The surface this antibody Fv covers is a mostly helical face of the DUF2087 domain-containing protein from Schistocephalus solidus, rich in arginine and interspersed with hydrophobic side chains. Every structure and outcome here is computed, with no experiment behind it.

Target sequence: MPWVARAALKSRRQHAGKSVVDFQRHLRVLAWQAYPNESLTELEVRILEKFVDGISRPEIRRQFLRDFPSSRKVALDIARREEAIYTACPLVQVSFPSSFGCH

Starting design: VH: QVQLQETGGGLVQPGGSMKISCVTSGFTSSNYDYSWVRQSPGKGLEWVAEILDENDGGTTYYAPSVKGRFTVSRDDSQNMVYLQMNNLRAEDTGIYYCAQSSGYKTYFDYWGQGTTVTVSS VL: DIVLTQTPLTLPVSPGQRATISCRASQSLNIGNGGTLNWYQQKPGQPPKLLVHAASKLASGVPARFSGSGSGTDFTLTIHPVEPEDFATYYCQQFYASRYTFGGGTKLEIK

Co-folded model of the target and the binder:
């Protein structure tokens, strides 16, 4: 039902514990169900906007708002990189000049 | 048009290793995700592993029953998807299908004919 | 993982009759959670073939005698009227949180 998918897409945000890859995959599934007659180009724009808006980490969202990503791929690459840093080394999250010492 | 063909199945002893392959053909882009789905009389159809398209990070996912033992990989320049299976068990016996989807879909559009893996002493 | 329970295991029917196959999920598959339910047909010696996606949407080329319905935990595949080429095994399949699971299958047999 496209109208159900549109409502879900409008409200969708990255939940705690969900990776950015999984979040974006969920957005793609919803977008295609919500707008089955749109081109992939149109869908990619919608997905990018919702990804930027719904990402849970405020530091990543602020980065995107200052320098909006040119594509969904670019947005995902940036978000994956940032997620890997914070997951592997929580001390990086406090903006230290050095983050080494993590395992 | 997408055409999928699995190869590399056969007989292997418990604890052994095997690598199976999926040849993709008839398409001009790498906009697809690939899964391995296996089938046995005791368990029916069971999704095993998935590898996403490079534009989605090439991320891999595994069923709990195989995580840590199986590795899915792809080489888009050669139109190949692989499944490396280590520490094989009798319950891994079955027909292994290569299946294609995309990041927008929650189902598999295209399936190969399957290759049989038999884990037996 | 979400467990899908199909009933019946075996469904004998005569051509021309209605066949109803049930799939029950261990937790709700609603679209807002990214959950979906799909149906496949498999004939002996062949890979599965998609019949229905998003619970009720027929795949391309699937005859109108097939229909899918349901939401939440309870889903149904209906074949009416059953044709001789429909005798096969039917599987439901869900996707949630980047994982897929299949039901145990229902074998539709000639009565």
């Amino acid at each position: 039902m496209p109208w159900v998918a549109r409502a879900a897409l409008k409200s969708r945000r990255q939940h705690a514990g969900k990776s950015v890859v999984d979040f974006q995959r969920h957005l793609r599934v919803l977008a295609w169900q919500a707008y089955p007659n749109e081109s992939l180009t149109e869908l990619e724009v919608r997905i990018l906007e919702k990804f930027v808006d719904g990402i849970s980490r405020p530091e990543i969202r602020r980065q995107f708002l200052r320098d909006f990503p040119s594509s969904r791929k670019v947005a995902l690459d940036i978000a994956r990189r940032e997620e890997a840093i914070y997951t592997a080394c929580p001390l990086v999250q406090v903006s230290f000049p050095s983050s080494f010492g993590c395992h | 048009q997408v055409q999928l063909q699995e190869t590399g199945g056969g007989l292997v002893q418990p604890g052994g290793s095997m690598k199976i392959s999926c040849v993709t053909s008839g398409f001009t882009s790498s906009n697809y995700d690939y899964s391995w789905v296996r089938q046995s009389p005791g368990k029916g159809l069971e999704w095993v592993a998935e590898i996403l398209d490079e534009n989605d990070g090439g991320t891999t996912y595994y069923a709990p029953s195989v995580k840590g033992r199986f590795t899915v990989s792809r080489d888009d320049s050669q139109n190949m998807v692989y499944l490396q299976m280590n520490n094989l068990r009798a319950e891994d016996t079955g027909i292994y299908y290569c299946a294609q989807s995309s990041g927008y879909k929650t189902y598999f559009d295209y399936w190969g004919q399957g290759t049989t893996v038999t884990v037996s002493s | 993982d979400i467990v899908l329970t199909q009933t019946p295991l075996t469904l004998p029917v005569s051509p021309g009759q209605r066949a109803t196959i049930s799939c029950r999920a261990s937790q709700s598959l609603n679209i807002g959670n990214g959950g979906t339910l799909n149906w496949y047909q498999q004939k002996p010696g062949q890979p599965p073939k998609l019949l229905v996606h998003a619970a009720s949407k027929l795949a391309s080329g699937v005859p109108a005698r097939f229909s899918g319905s349901g939401s939440g935990t309870d889903f149904t595949l209906t074949i009416h009227p059953v044709e001789p080429e429909d005798f096969a095994t039917y599987y439901c399949q869900q996707f949630y949180a980047s994982r897929y699971t299949f039901g145990g299958g229902t074998k539709l047999e000639i009565k």

Numbering is sequential along each chain. Binder residues are labelled heavy-chain or light-chain, and unlabelled residues are the target's. Initially, heavy-chain CDR-H2 lies against Arg28, Arg72 and Lys73, CDR-H3 covers Val29 and Trp32, and light-chain CDR-L3 meets Asp22 and Arg25. Each variant is compared with the template, the best design so far.

When you put light-chain Phe95→Tyr/Tyr100→Glu into the binder, predicted affinity holds. In CDR-L3, the glutamate turns a hydrogen bond with Arg25 into a salt bridge, while the new tyrosine packs on Val29. The pose shifts, however, and heavy-chain Tyr61 loses its bond to Asp22, so gains and losses may cancel. The template stays.

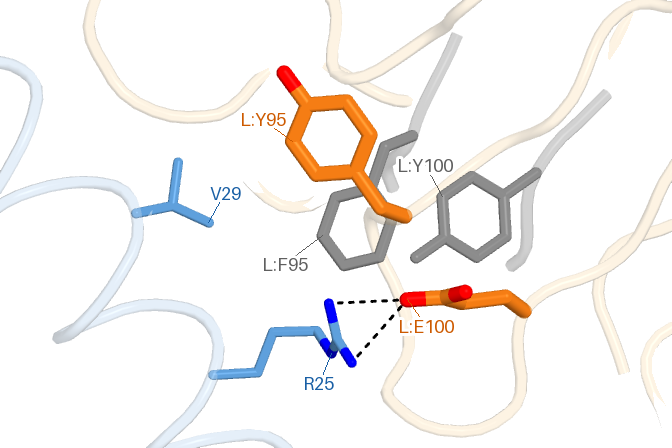
Light-chain Phe95→Tyr/Tyr100→Glu beside Arg25 and Val29, with old side chains gray, new ones orange and target residues blue. Dashes in these pictures mark polar contacts in a single prediction; a bond that most other predictions lack is treated as absent in the text.

Modelled binding under heavy-chain Asp56→Ser/light-chain Ile31→Asp is improved. The CDR-H2 serine replaces salt bridges to Arg28 and Arg72 with hydrogen bonds, and heavy-chain Asp33 and Asp53 now pair with Arg28. A smaller, neutral residue may let these other acids approach. The CDR-L1 aspartate gives up isoleucine's packing on Val4 and Ala5. Both substitutions enter the template.

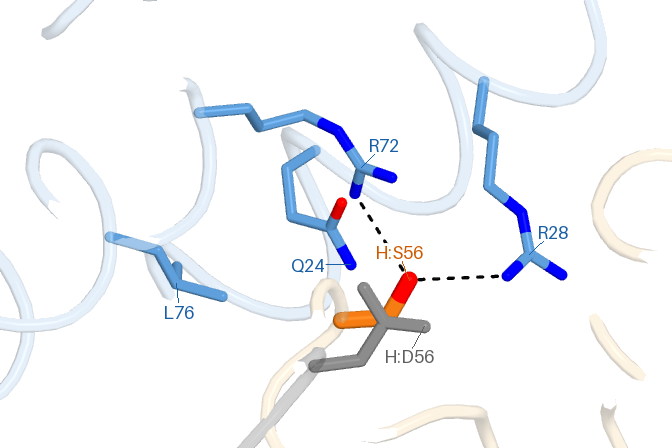
Heavy-chain Asp56→Ser among Gln24, Arg28, Arg72 and Leu76.

I'd call heavy-chain Asn55→Trp/light-chain Gly34→Thr a predicted loser for binding. The tryptophan packs on Lys73, which asparagine only grazes, and the CDR-L1 threonine exchanges a backbone bond to Gln33 for packing on His26, Val29 and Leu30. The added bulk may disturb polar contacts, since heavy-chain Asp33 lets go of Arg28 and heavy-chain Ser56 of Arg72.

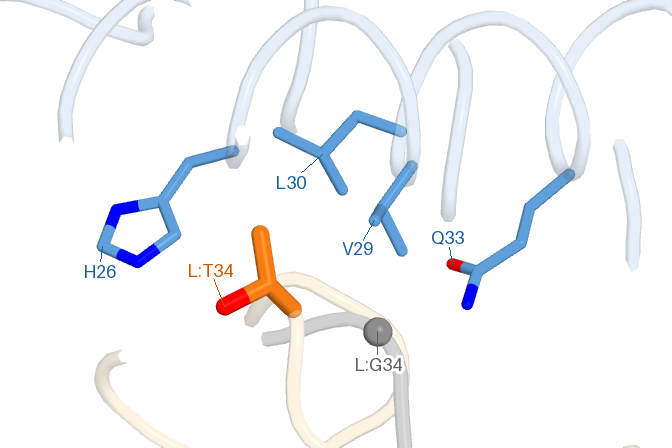
Light-chain Gly34→Thr near His26, Val29, Leu30 and Gln33.

With heavy-chain Thr28→Asp/Gly57→Leu, computed binding comes out stronger than for the template. Where glycine hardly reaches the target, the CDR-H2 leucine lies against Lys73, Leu76, Asp77 and Arg80, plausibly burying Leu76 and the hydrocarbon stems of its charged neighbours. Heavy-chain Glu54 also gains a salt bridge to Lys73. The CDR-H1 substitution has no lasting contact before or after, but both are carried forward.

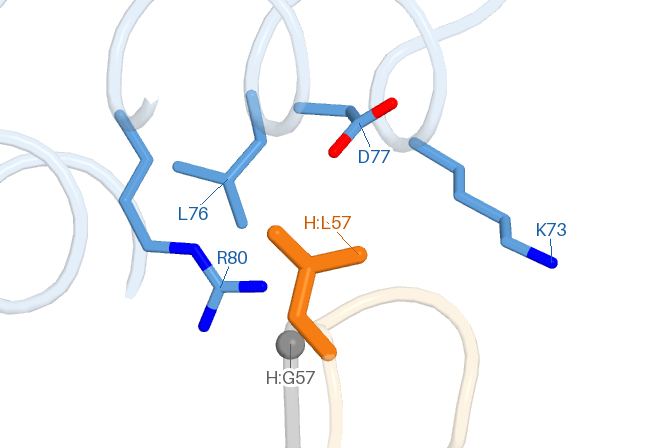
Heavy-chain Gly57→Leu against Lys73, Leu76, Asp77 and Arg80.

Should the binder carry heavy-chain Ser56→Ala/light-chain Phe95→Leu, its expected affinity falls sharply. Alanine lacks the hydroxyl that bonds to Gln24, Arg28 and Arg72, and leucine keeps phenylalanine's contact with Arg25 but not with Val29. Either loss could be responsible.

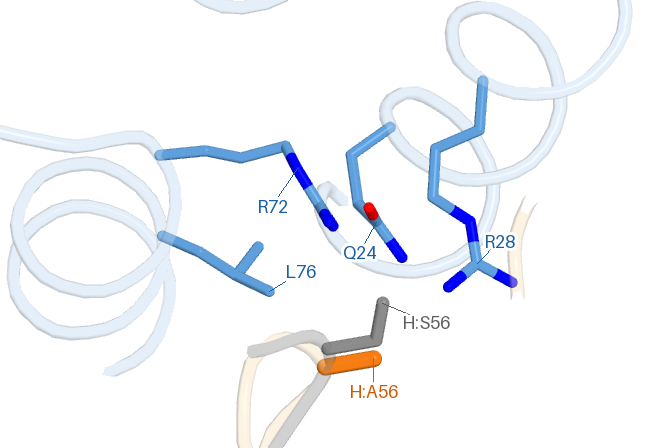
Heavy-chain Ser56→Ala with Gln24, Arg28, Arg72 and Leu76.

The heavy-chain Glu54→Arg/light-chain Phe95→Leu variant is predicted to bind far more weakly than the template. Arginine still packs on Lys73, but puts a positive charge where there was a salt bridge. The leucine again misses Val29. Its presence in both of these variants casts suspicion on it, though each partner also removes a polar contact.

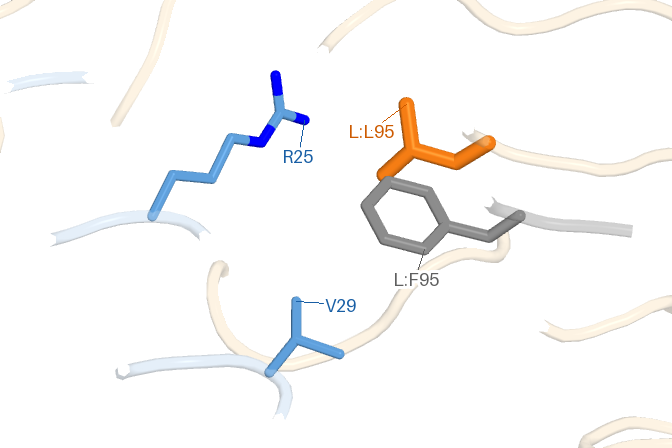
Light-chain Phe95→Leu beside Arg25 and Val29.

When you put heavy-chain Leu52→Trp/Leu57→His into CDR-H2, predicted affinity drops steeply. The original leucines pack on Arg25 and on the patch around Leu76. The variant yields no reliable pose, so crowding by tryptophan or a poor fit for the more polar histidine is only conjecture.

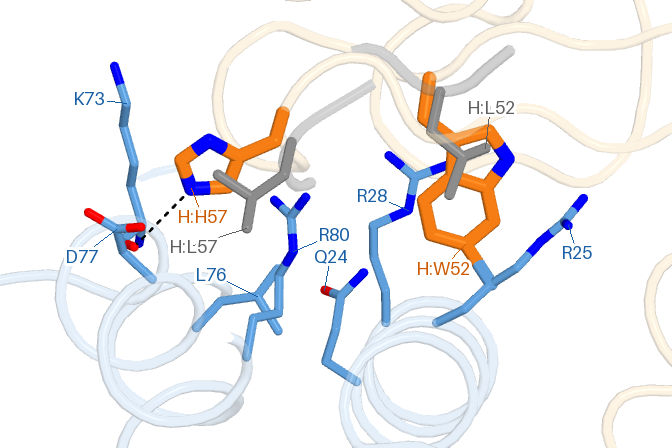
Heavy-chain Leu52→Trp/Leu57→His with Arg25, Arg28, Lys73, Leu76 and Arg80.

Modelled binding under heavy-chain Tyr104→Met/light-chain Gly34→Asn is severely impaired. In CDR-H3, methionine retains packing on Arg28 and Trp32 but cannot reproduce tyrosine's hydrogen bond to Glu44. The asparagine loses glycine's backbone bond to Gln33. Hydrophobic contact alone seems not to make up for these polar anchors.

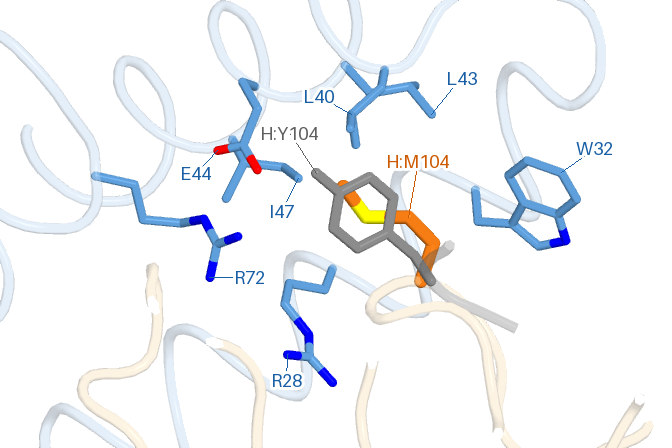
Heavy-chain Tyr104→Met among Arg28, Trp32, Leu40, Glu44 and Ile47.

I'd call heavy-chain Asp33→Asn/Asn55→Asp/light-chain Ser98→Leu a predicted winner for binding. The CDR-L3 leucine trades a hydrogen bond to Arg25 for packing on Asp22, Arg25 and His26. The new aspartate makes a backbone bond to Arg72, while the CDR-H1 asparagine surrenders a salt bridge to Arg28. Arg25 leaves heavy-chain Glu50 and bonds to the backbone of heavy-chain Gly103 and Lys105, and heavy-chain Thr59 bonds to Arg80. This rearrangement may underlie the gain, but no single substitution can claim it. All three join the template.

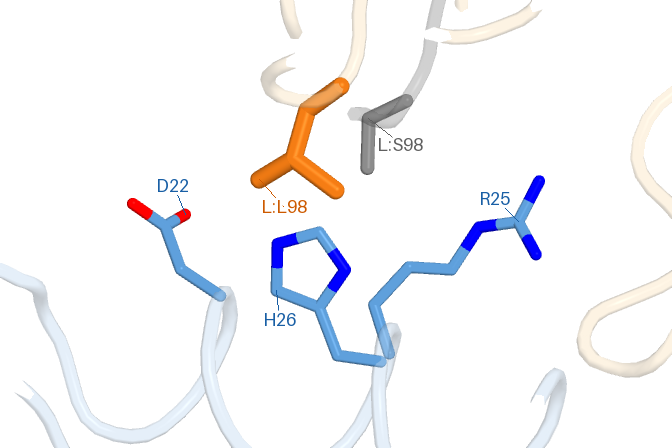
Light-chain Ser98→Leu against Asp22, Arg25 and His26.

With heavy-chain Leu57→Gly/Tyr104→Phe/light-chain Gly32→Asp, computed binding comes out weaker than for the template. Glycine vacates the Leu76 patch, and phenylalanine keeps the ring packing but drops the bond to Glu44. The CDR-L1 aspartate adds a salt bridge to Arg12, which glycine only brushes, but this apparently does not cover the losses.

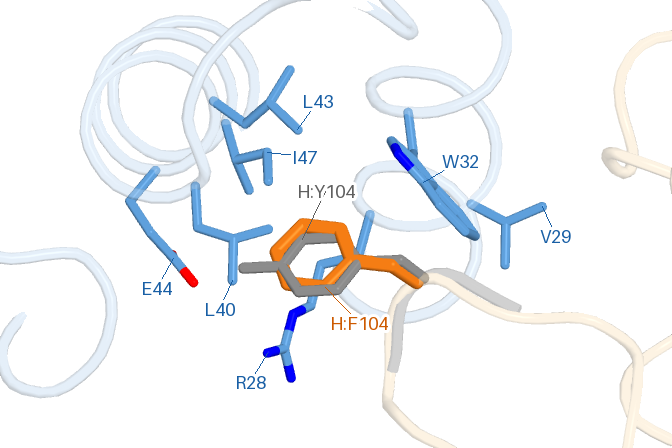
Heavy-chain Tyr104→Phe among Arg28, Trp32, Leu40, Glu44 and Ile47.

Should the binder carry heavy-chain Asp55→Trp/Ser102→Ala/light-chain Gly34→Trp, its expected affinity falls. The heavy-chain tryptophan keeps the backbone bond to Arg72 and packs on Lys73, and the alanine loses only a glancing contact with Arg25. The light-chain tryptophan reaches Met1 and Val4 at the expense of the Gln33 bond, while light-chain Asn33 releases Arg12 and His26. Bulk here may displace CDR-L1.

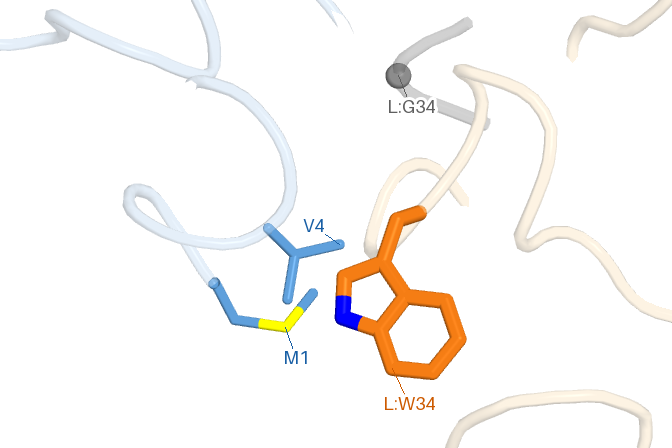
Light-chain Gly34→Trp near Met1 and Val4, with the old binder laid onto the new pose.

The heavy-chain Gly103→Asp/light-chain Phe95→Pro variant is predicted to bind far more weakly than the template. Aspartate forms salt bridges with Arg25 and Arg28, but the CDR-H3 backbone bonds to Arg25 disappear, and proline abandons phenylalanine's packing on that same arginine. How Arg25 is enclosed may matter more than adding an opposite charge.

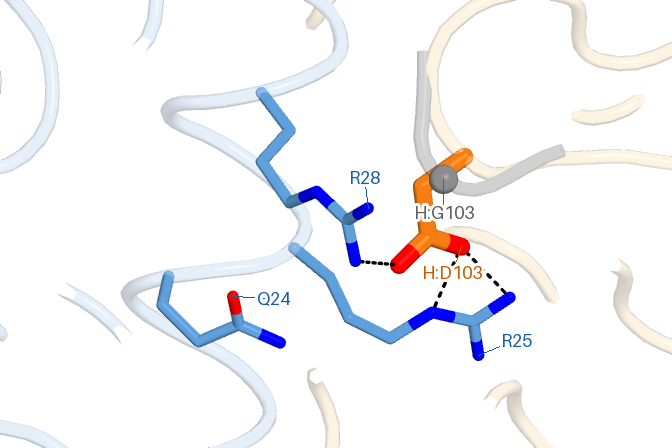
Heavy-chain Gly103→Asp beside Gln24, Arg25 and Arg28.

When you put heavy-chain Asp53→Asn/Ser56→Phe into the binder, predicted affinity plunges. The substitutions remove the charge that pairs with Arg28 and the hydroxyl that bonds to Gln24 and Arg28. No trustworthy pose emerges, so there are no new contacts to explain the result.

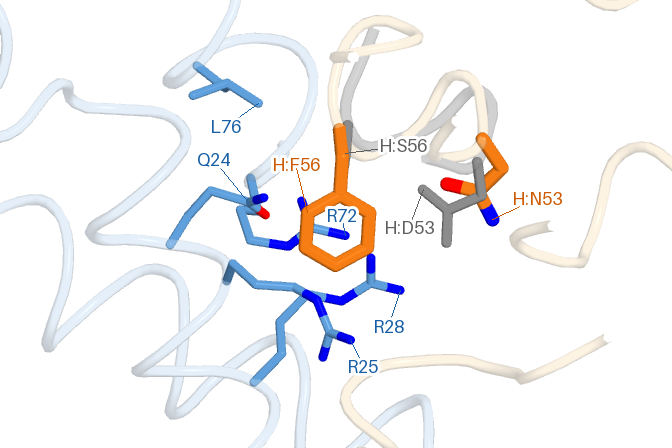
Heavy-chain Asp53→Asn/Ser56→Phe near Gln24, Arg28 and Arg72, with the variant laid onto the earlier design's pose.

Modelled binding under heavy-chain Ser56→Tyr/light-chain Asn33→His is greatly impaired. Tyrosine packs on Val21, Arg25 and Arg28 instead of making serine's hydrogen bonds, and heavy-chain Leu57 comes away from Lys73 and Asp77, suggesting the ring is too large. Histidine preserves asparagine's bond to Arg12 but not its packing on His26.

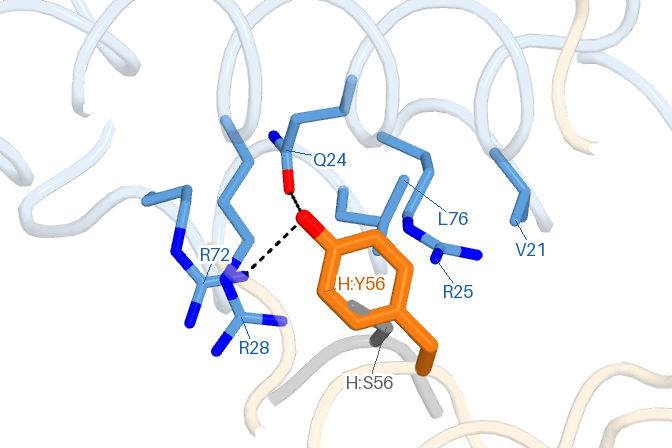
Heavy-chain Ser56→Tyr among Val21, Gln24, Arg25 and Arg28.

I'd call heavy-chain Asp55→Glu/Gly103→Arg a predicted loser for binding. The longer acid adds salt bridges to Arg28 and Arg72 but comes close to Glu44. The arginine sits against Arg28, and the CDR-H3 backbone again loses Arg25. Both placements bring like charges together, which may offset the new ion pairs.

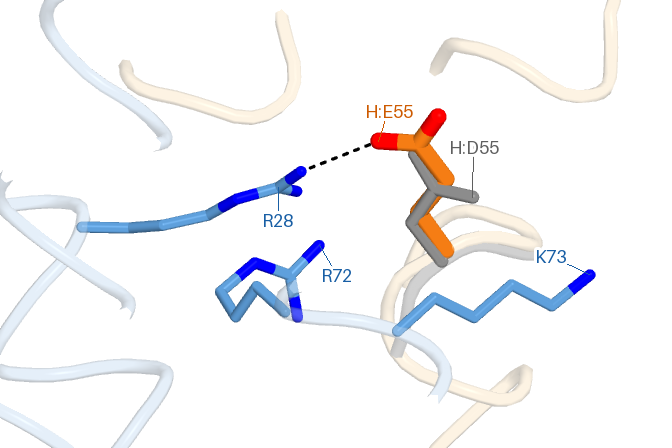
Heavy-chain Asp55→Glu with Arg28, Arg72 and Lys73.

With heavy-chain Leu57→Trp/Lys105→Ile, computed binding comes out about equal to the template. Tryptophan covers the same patch as leucine and bonds to the Lys73 backbone. Isoleucine keeps the backbone bond to Arg25 but loses lysine's packing on Trp32, and heavy-chain Thr59 releases Arg80. The patch seems to accept a larger hydrophobic residue, but the template is unchanged.

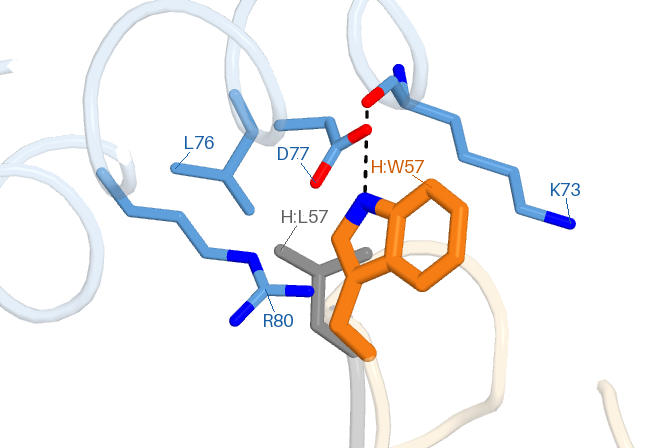
Heavy-chain Leu57→Trp against Lys73, Leu76, Asp77 and Arg80.

Should the binder carry heavy-chain Tyr104→His/Lys105→Arg, its expected affinity falls heavily. Histidine still touches Arg28 and Trp32 but is apparently too short for Leu40 and Glu44. Arginine maintains the packing on Trp32 without the backbone bond to Arg25, so CDR-H3 loses polar contacts at both positions.

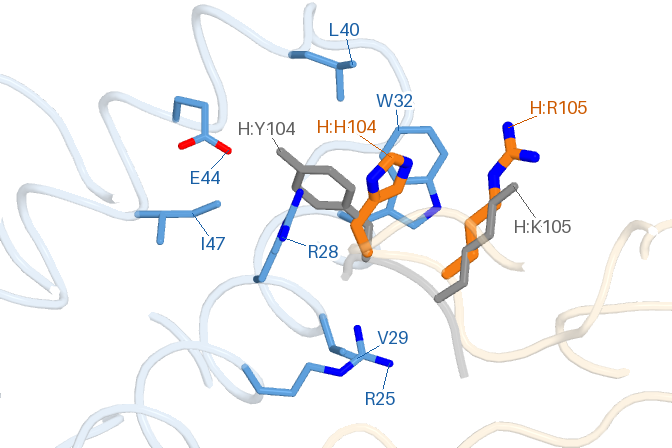
Heavy-chain Tyr104→His/Lys105→Arg with Arg25, Arg28, Trp32, Leu40 and Glu44.

The heavy-chain Leu57→Pro/light-chain Leu98→Ser variant is predicted to bind far more weakly than the template. Proline leaves just a backbone bond to Arg80, and serine regains its hydrogen bond to Arg25 in place of leucine's broad packing. Heavy-chain Asp55 picks up salt bridges to Arg28 and Arg72, yet these seem a poor exchange for the buried surface.

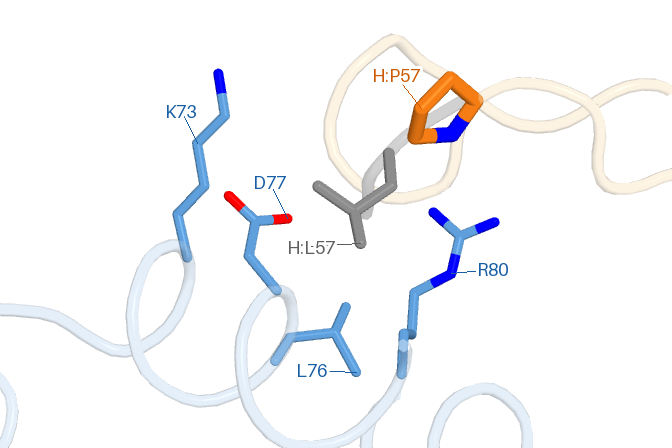
Heavy-chain Leu57→Pro beside Lys73, Leu76, Asp77 and Arg80.

The best design overall carries heavy-chain Thr28→Asp/Asp33→Asn/Asn55→Asp/Asp56→Ser/Gly57→Leu and light-chain Ile31→Asp/Ser98→Leu. It is predicted to bind far better than the starting design, with a confidently modelled interface.

Final design: VH: QVQLQETGGGLVQPGGSMKISCVTSGFDSSNYNYSWVRQSPGKGLEWVAEILDEDSLGTTYYAPSVKGRFTVSRDDSQNMVYLQMNNLRAEDTGIYYCAQSSGYKTYFDYWGQGTTVTVSS VL: DIVLTQTPLTLPVSPGQRATISCRASQSLNDGNGGTLNWYQQKPGQPPKLLVHAASKLASGVPARFSGSGSGTDFTLTIHPVEPEDFATYYCQQFYALRYTFGGGTKLEIK

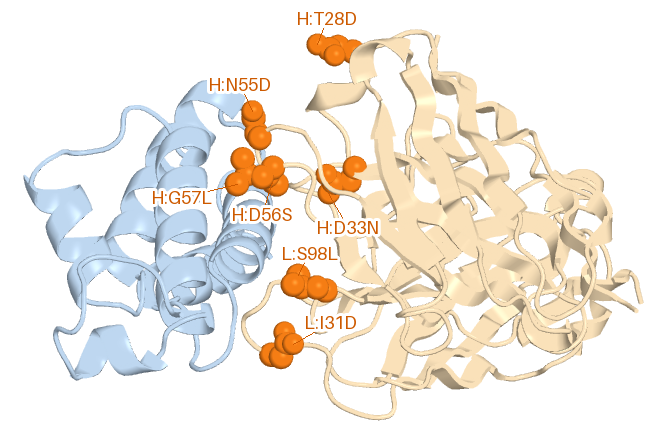
The whole final complex, with the target pale blue, the binder pale orange and side chains that differ from the start as orange spheres.

Since substitutions are always tested in groups, preferences at single positions are inferences. Along CDR-H2, the predictions favor acids at heavy-chain 53 and 54 for Arg28 and Lys73, a compact aspartate at heavy-chain 55, and a small hydroxyl at heavy-chain 56 for Gln24 and Arg28. Heavy-chain 57 wants a substantial hydrophobic side chain over Leu76, with leucine preferred and tryptophan apparently tolerated.

In CDR-H3, they favor heavy-chain Tyr104, whose ring packs on Arg28, Trp32 and Leu40 while its hydroxyl reaches Glu44. Arg25 is best held by the backbone of heavy-chain Gly103 and Lys105, together with light-chain Phe95, Leu98 and Tyr100. Light-chain Gly34 is best left as it is, bonded to Gln33.

The predictions argue against aromatic bulk at heavy-chain 55 and 56, charged side chains at heavy-chain 103, a positive charge facing Lys73, and leucine or proline at light-chain 95. Basic as this surface is, they do not reward extra salt bridges that come at the cost of close packing and well-placed hydrogen bonds.